# Reading a minibinder interface on a bacterial OB-fold protein

The surface covered by the binder is a stretch of β-strands and neighbouring loops, where exposed aliphatic side chains lie among glutamates and other polar residues. It belongs to an OB-fold domain-containing protein from a Gammaproteobacteria bacterium, and the binder is an 80-residue miniprotein. All structures and binding effects here are model predictions, and experiments might show something different.

Target sequence: MNLKPSLITFILAACFSGNVLAQYTGPTTGQMHHLKEILEDSKDEQQVRIKGYLIEKTGDETYLFESDNHVISVEIEQEDFPRQEFNETHLIEITGEVDRDKGEQPEIEVDSITIVK

Starting binder sequence: GYEVTFRYKDKDYTARIDSLEPLAGGIARARKEVVIDGESEELFLFRRSDDLLNSVQVVLLNKDGKPTPDPVELLDIRPQ

At the start, binder F44, F46, V59, L61 and P67 cover the patch formed by target I55, L64 and V71. Binder R29, R31, R48 and K66 pair with target glutamates, while binder L23 and I27 lie against the target loop around E88. Each candidate adds substitutions to the template, meaning the best design so far, and is compared with it. Substitutions always refer to the binder.

## 1. A24I + R48M

Binder A24 grazes target E88 and T89. Binder R48, in a loop, lies against target Y53, forms a salt bridge with E66 and hydrogen-bonds to the E88 backbone.

The pair is predicted to be neutral, and the template stays. I24 rests on target T89, and M48 trades the arginine's contacts for packing against target N69. The new packing may offset the lost polar bonds, though the two effects cannot be separated.

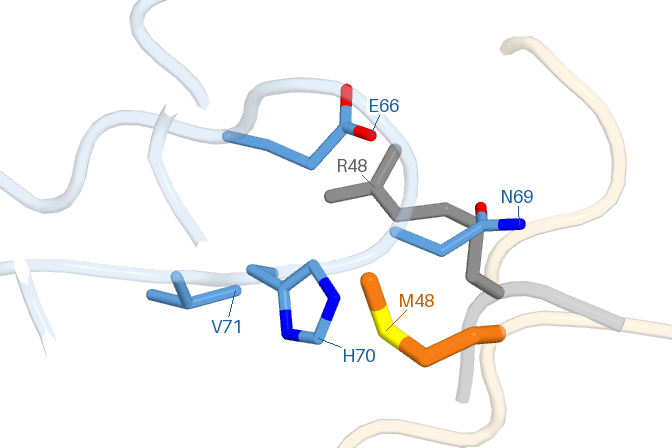
R48M near target E66, N69, H70 and V71, with the old binder laid onto the new pose; in close-ups the old side chain is gray, the new one orange and target residues blue. In every panel, a dashed line is a polar contact in that particular model; some don't hold up in repeat predictions, and the text doesn't count them.

## 2. K66F

Binder K66, a loop residue, lies along target E107 and forms a salt bridge with it.

This candidate is expected to be a weaker binder and is dropped. The model cannot place it reliably, so its contacts are unknown. A neutral ring is probably a poor substitute for a positive charge beside a carboxylate.

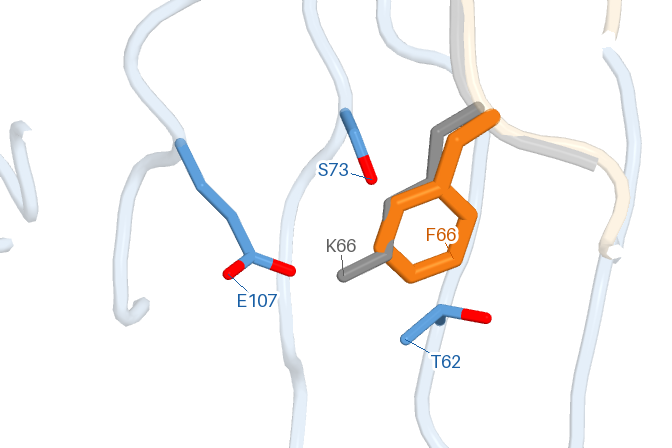
K66F with target T62, S73 and E107.

## 3. R29K + F46G

On strand 4, binder R29 pairs with target E56 and hydrogen-bonds to the I55 backbone. On strand 5, binder F46 contacts target I55, E66 and V71.

The combination is predicted to be deleterious, yields no dependable pose and is discarded. Lysine keeps the charge but offers less hydrogen bonding, while glycine removes a ring and tends to destabilize strands. Either could be responsible.

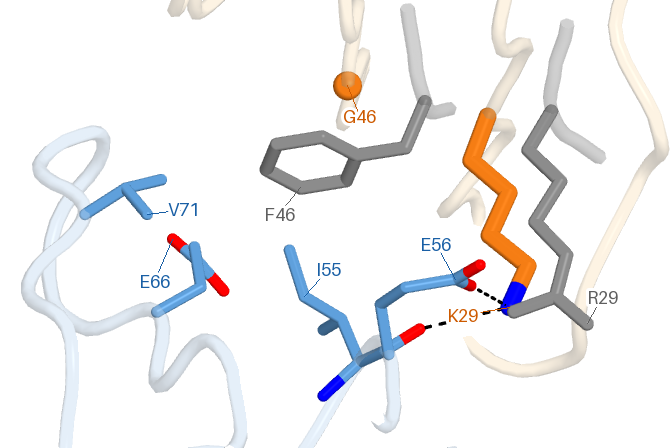
R29K + F46G with target I55, E56, E66 and V71.

## 4. Q57T

Binder Q57, on strand 6, rests against target N69.

The candidate ranks higher and becomes the template. T57 keeps that packing and adds a hydrogen bond to N69. Elsewhere, binder P67 gains contact with target Q105, and binder F46 loses target V71. A shorter side chain that favors β-structure may simply fit this spot better.

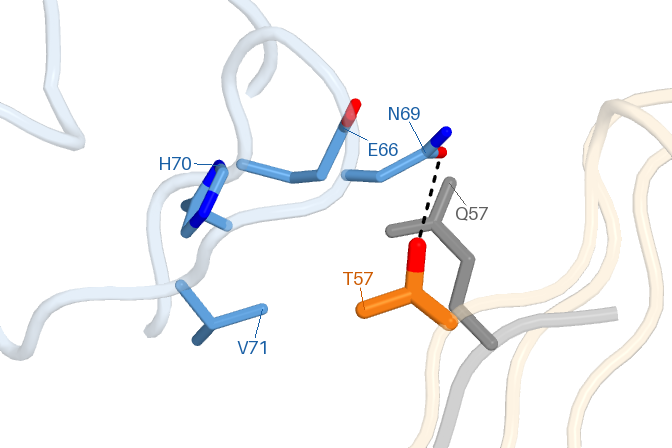
Q57T with target E66, N69, H70 and V71.

## 5. V59K

Binder V59, also on strand 6, sits against target V71.

By the model, this candidate is far less likely to bind, and it is rejected. Its pose is uncertain, but the likely problem is that a long, charged side chain must shed water and fit where two small nonpolar groups met.

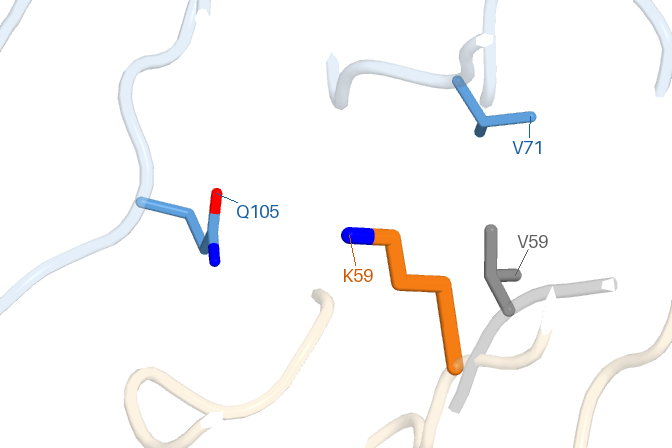
V59K with target V71 and Q105.

## 6. R29Y

This substitution acts alone on binder R29, the partner of target E56 and the I55 backbone.

It is expected to reduce affinity, so arginine stays. Y29 makes no persistent contact with the target. Tyrosine cannot form the salt bridge, and its rigid ring apparently finds nothing to replace it.

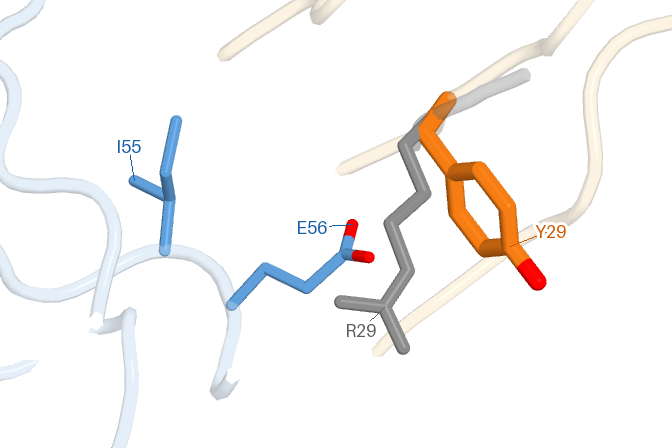
R29Y with target I55 and E56.

## 7. R29M + R48H

Binder R29 holds target I55 and E56, while binder R48 reaches target Y53, E66 and E88.

The candidate ranks lower and is set aside without a trustworthy pose. Methionine is uncharged and histidine mostly so, which plausibly weakens the attraction to this acidic surface at both sites. Neither substitution can be singled out.

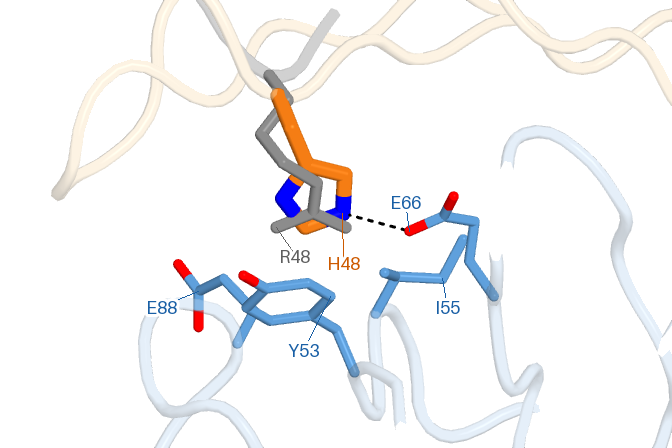
R48H with target Y53, I55, E66 and E88.

## 8. A24Q + F44M

Binder A24, on strand 3, brushes target N87, E88 and T89. Binder F44, on strand 5, covers target I55, E56 and L64.

Predicted affinity is about the same, and neither substitution is kept. Q24 hydrogen-bonds to target N87, M44 retains target I55 and L64, and binder P67 picks up target I72. A flexible nonpolar chain seems able to do much of the ring's job, although Q24 could be masking a cost.

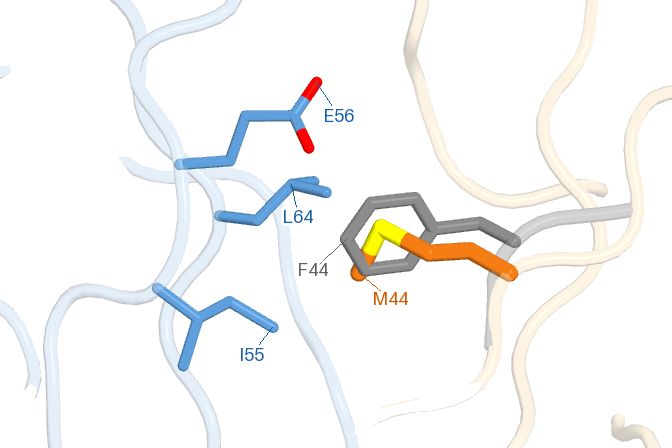
F44M with target I55, E56 and L64.

## 9. R48G

Here the only change is to binder R48, which links target Y53, E66 and the E88 backbone.

The substitution is predicted to be deleterious and is not adopted. No reliable pose emerges. Since methionine was tolerated alongside A24I, the cost may come from losing a long side chain or loosening the loop, rather than from charge alone.

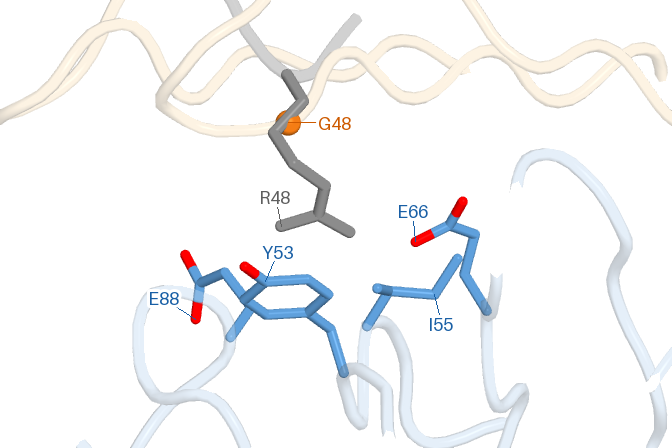
R48G with target Y53, I55, E66 and E88.

## 10. T57V

Binder T57 both touches and hydrogen-bonds to target N69.

The change is predicted to be neutral, so threonine remains. V57 keeps the packing without the hydrogen bond. Valine has nearly the shape of threonine but no hydroxyl, which suggests that the gain in candidate 4 owed more to compact shape than to that bond.

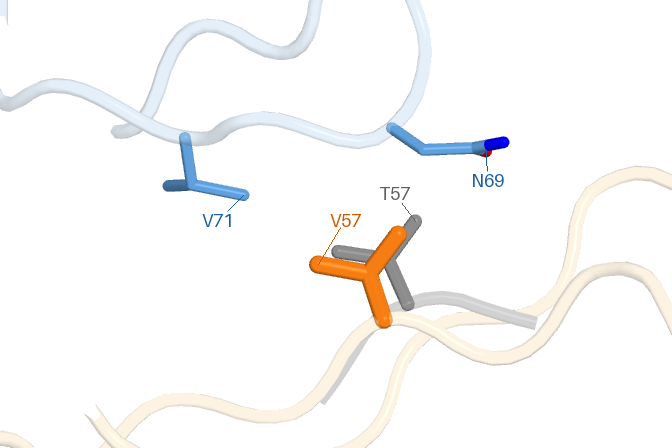
T57V with target N69 and V71.

## 11. T57S + P67L

Binder T57 meets target N69, and binder P67, in a loop, lies against target L64 and Q105.

This candidate is expected to be a much stronger binder and becomes the template. S57 touches target N69 without the hydrogen bond, while L67 contacts target L64 and S73. The backbones of binder T68 and D70 now hydrogen-bond to target Q105, and binder K66 switches its salt bridge from target E107 to E104.

Replacing proline adds nonpolar reach and may let the loop settle closer to the target. That is an inference, since neither substitution is tried alone.

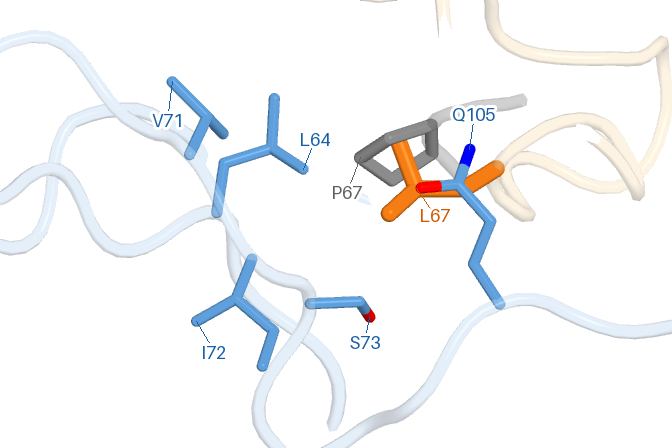
P67L with target L64, V71, I72, S73 and Q105.

## 12. G65K + L74F

Binder G65, in the same loop, only skims target T58. Binder L74, on strand 7, has no lasting target contact.

The pair is predicted to be beneficial, and both substitutions enter the template. K65 lies against target T58, F74 stays off the interface, and binder P71 loses contact with target Q105. Lysine adds packing and a charge that may suit the acidic surface, but F74 could also contribute through the binder's fold.

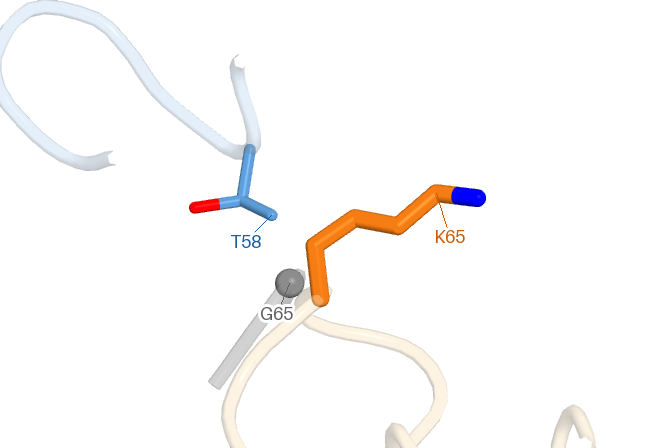
G65K with target T58.

## 13. D70Y

The loop residue D70 of the binder hydrogen-bonds to target Q105 through its backbone.

The candidate ranks lower, and the template is retained. Y70 leans on Q105, but the backbone bonds from binder positions 68 and 70 disappear, leaving T68 merely touching Q105. Binder L67 moves from target L64 to T58, binder K65 loses T58, and binder P69 meets L64. The bulky ring appears to shift the loop, and the new packing seems not to repay the lost bonds.

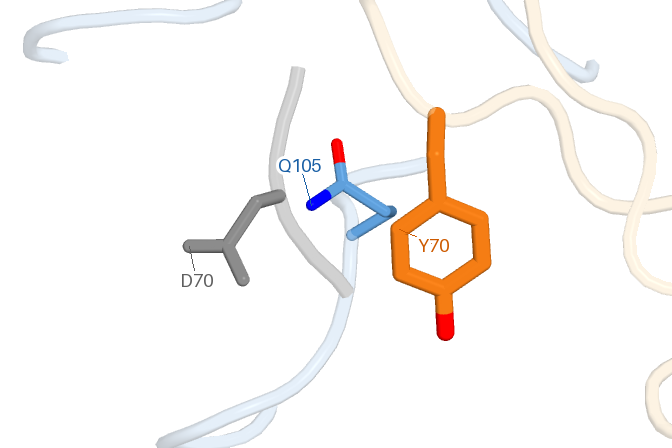
D70Y with target Q105, the old binder laid onto the new pose.

## 14. S19E + D70Y

Binder S19 sits in a loop with no regular target contact, while binder D70 makes its backbone bond to target Q105.

Together the substitutions are expected to reduce affinity, and both are dropped. E19 stays clear of the target, and the loop around Y70 rearranges as in candidate 13. D70Y is therefore probably enough to explain the result.

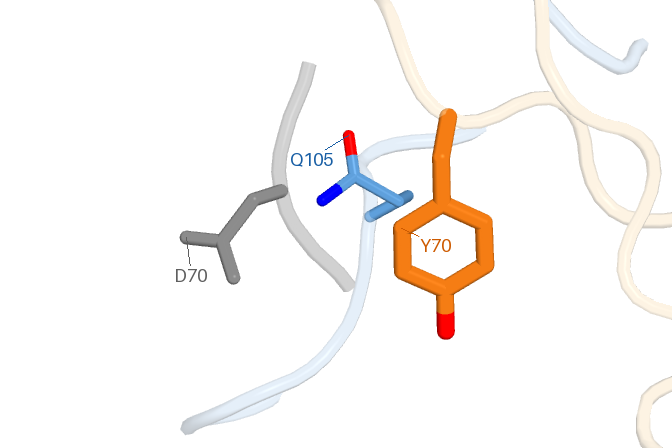
D70Y in the S19E + D70Y candidate, with target Q105 and the old binder laid onto the new pose.

## 15. A24G + F46I

Binder A24 lightly touches target E88 and T89, and binder F46 now rests on target I55 alone.

The model finds this candidate less likely to bind, so it goes no further. G24 grazes target T89, and I46 contacts target I55 and E66. Binder I27 loses target E88, as does the hydrogen bond from binder R48. Either substitution might have loosened the hold on that target loop.

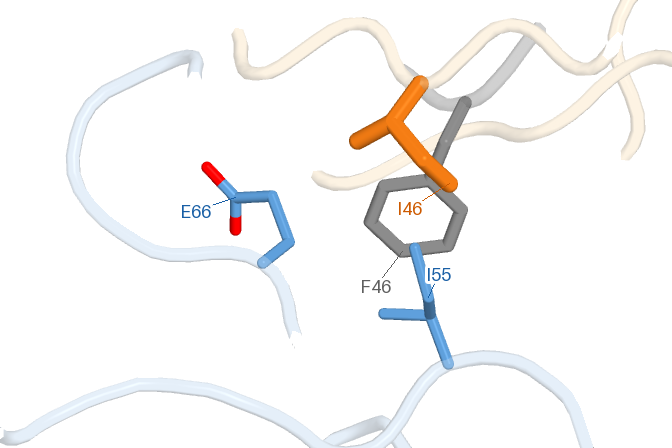
F46I with target I55 and E66.

## 16. I27V

Binder I27, on strand 4, lies against target E88 and T89.

The candidate ranks about level with the template, which keeps isoleucine. V27, one carbon smaller, only just reaches those residues. Close packing by this side chain apparently contributes little.

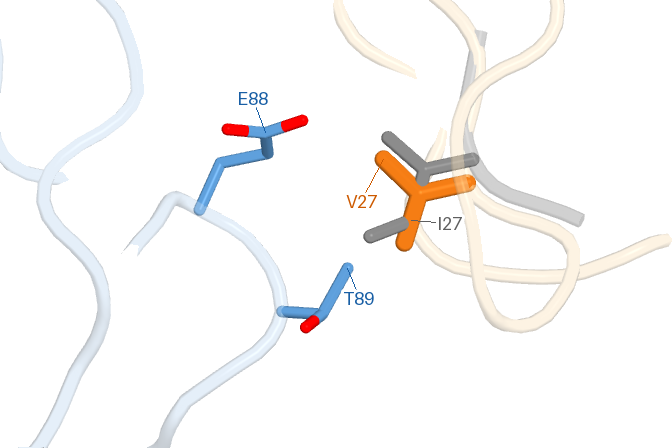
I27V with target E88 and T89.

## 17. K9D + F44L

Binder K9, in a loop, makes no sustained target contact. Binder F44 spans target I55, E56 and L64.

The candidate is expected to be a weaker binder and is rejected. D9 stays off the interface, and L44 touches only target E56. Binder S55 gains a hydrogen bond to target N69, and binder P71 regains target Q105. Unlike methionine, leucine leaves target I55 and L64, a plausible cause, though K9D also makes the binder more negative beside an acidic target.

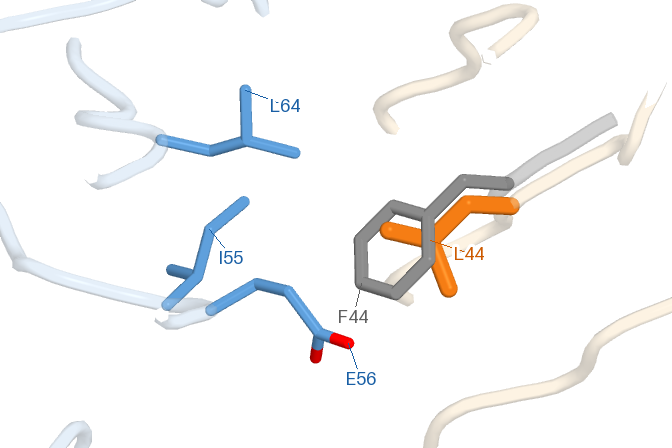
F44L with target I55, E56 and L64.

## The resulting design

The best design is candidate 12, which differs from the start by Q57S + G65K + P67L + L74F. It ranks far higher than the starting binder, and its interface is predicted with confidence.

Final binder sequence: GYEVTFRYKDKDYTARIDSLEPLAGGIARARKEVVIDGESEELFLFRRSDDLLNSVSVVLLNKDKKLTPDPVEFLDIRPQ

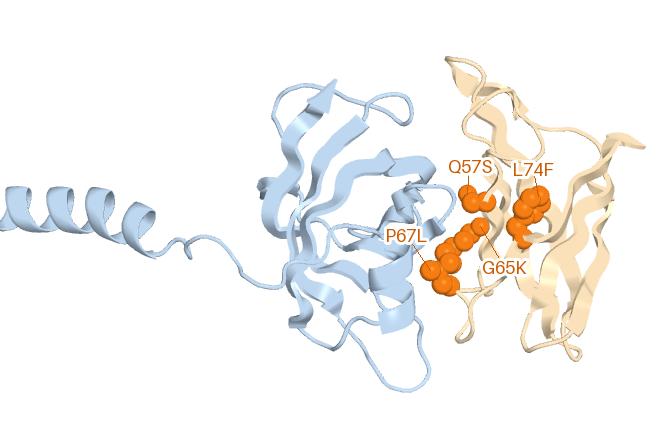
The whole final complex, with the target pale blue, the binder pale orange and side chains that differ from the start as orange spheres.

## What this target wants

The predictions favor nonpolar cover over target I55, L64 and V71, supplied by binder F44, F46, V59, L61 and L67. Position 59 suits a small hydrophobic residue, and position 44 appears to need one that reaches both target I55 and L64. Binder position 57 prefers a compact side chain against target N69, with no apparent need to hydrogen-bond.

Around this patch, the model favors long, positive side chains: binder R29 and R31 at target E56, R48 at E66, and K66 at E104. It also favors a binder loop with K65 on target T58 and the backbones of T68 and D70 bonded to target Q105. Binder positions 24 and 27 seem more forgiving.

The clearest thing to avoid, by these predictions, is lysine at binder position 59. Aromatic rings at 29, 66 or 70 and glycine at 48 are also expected to reduce affinity.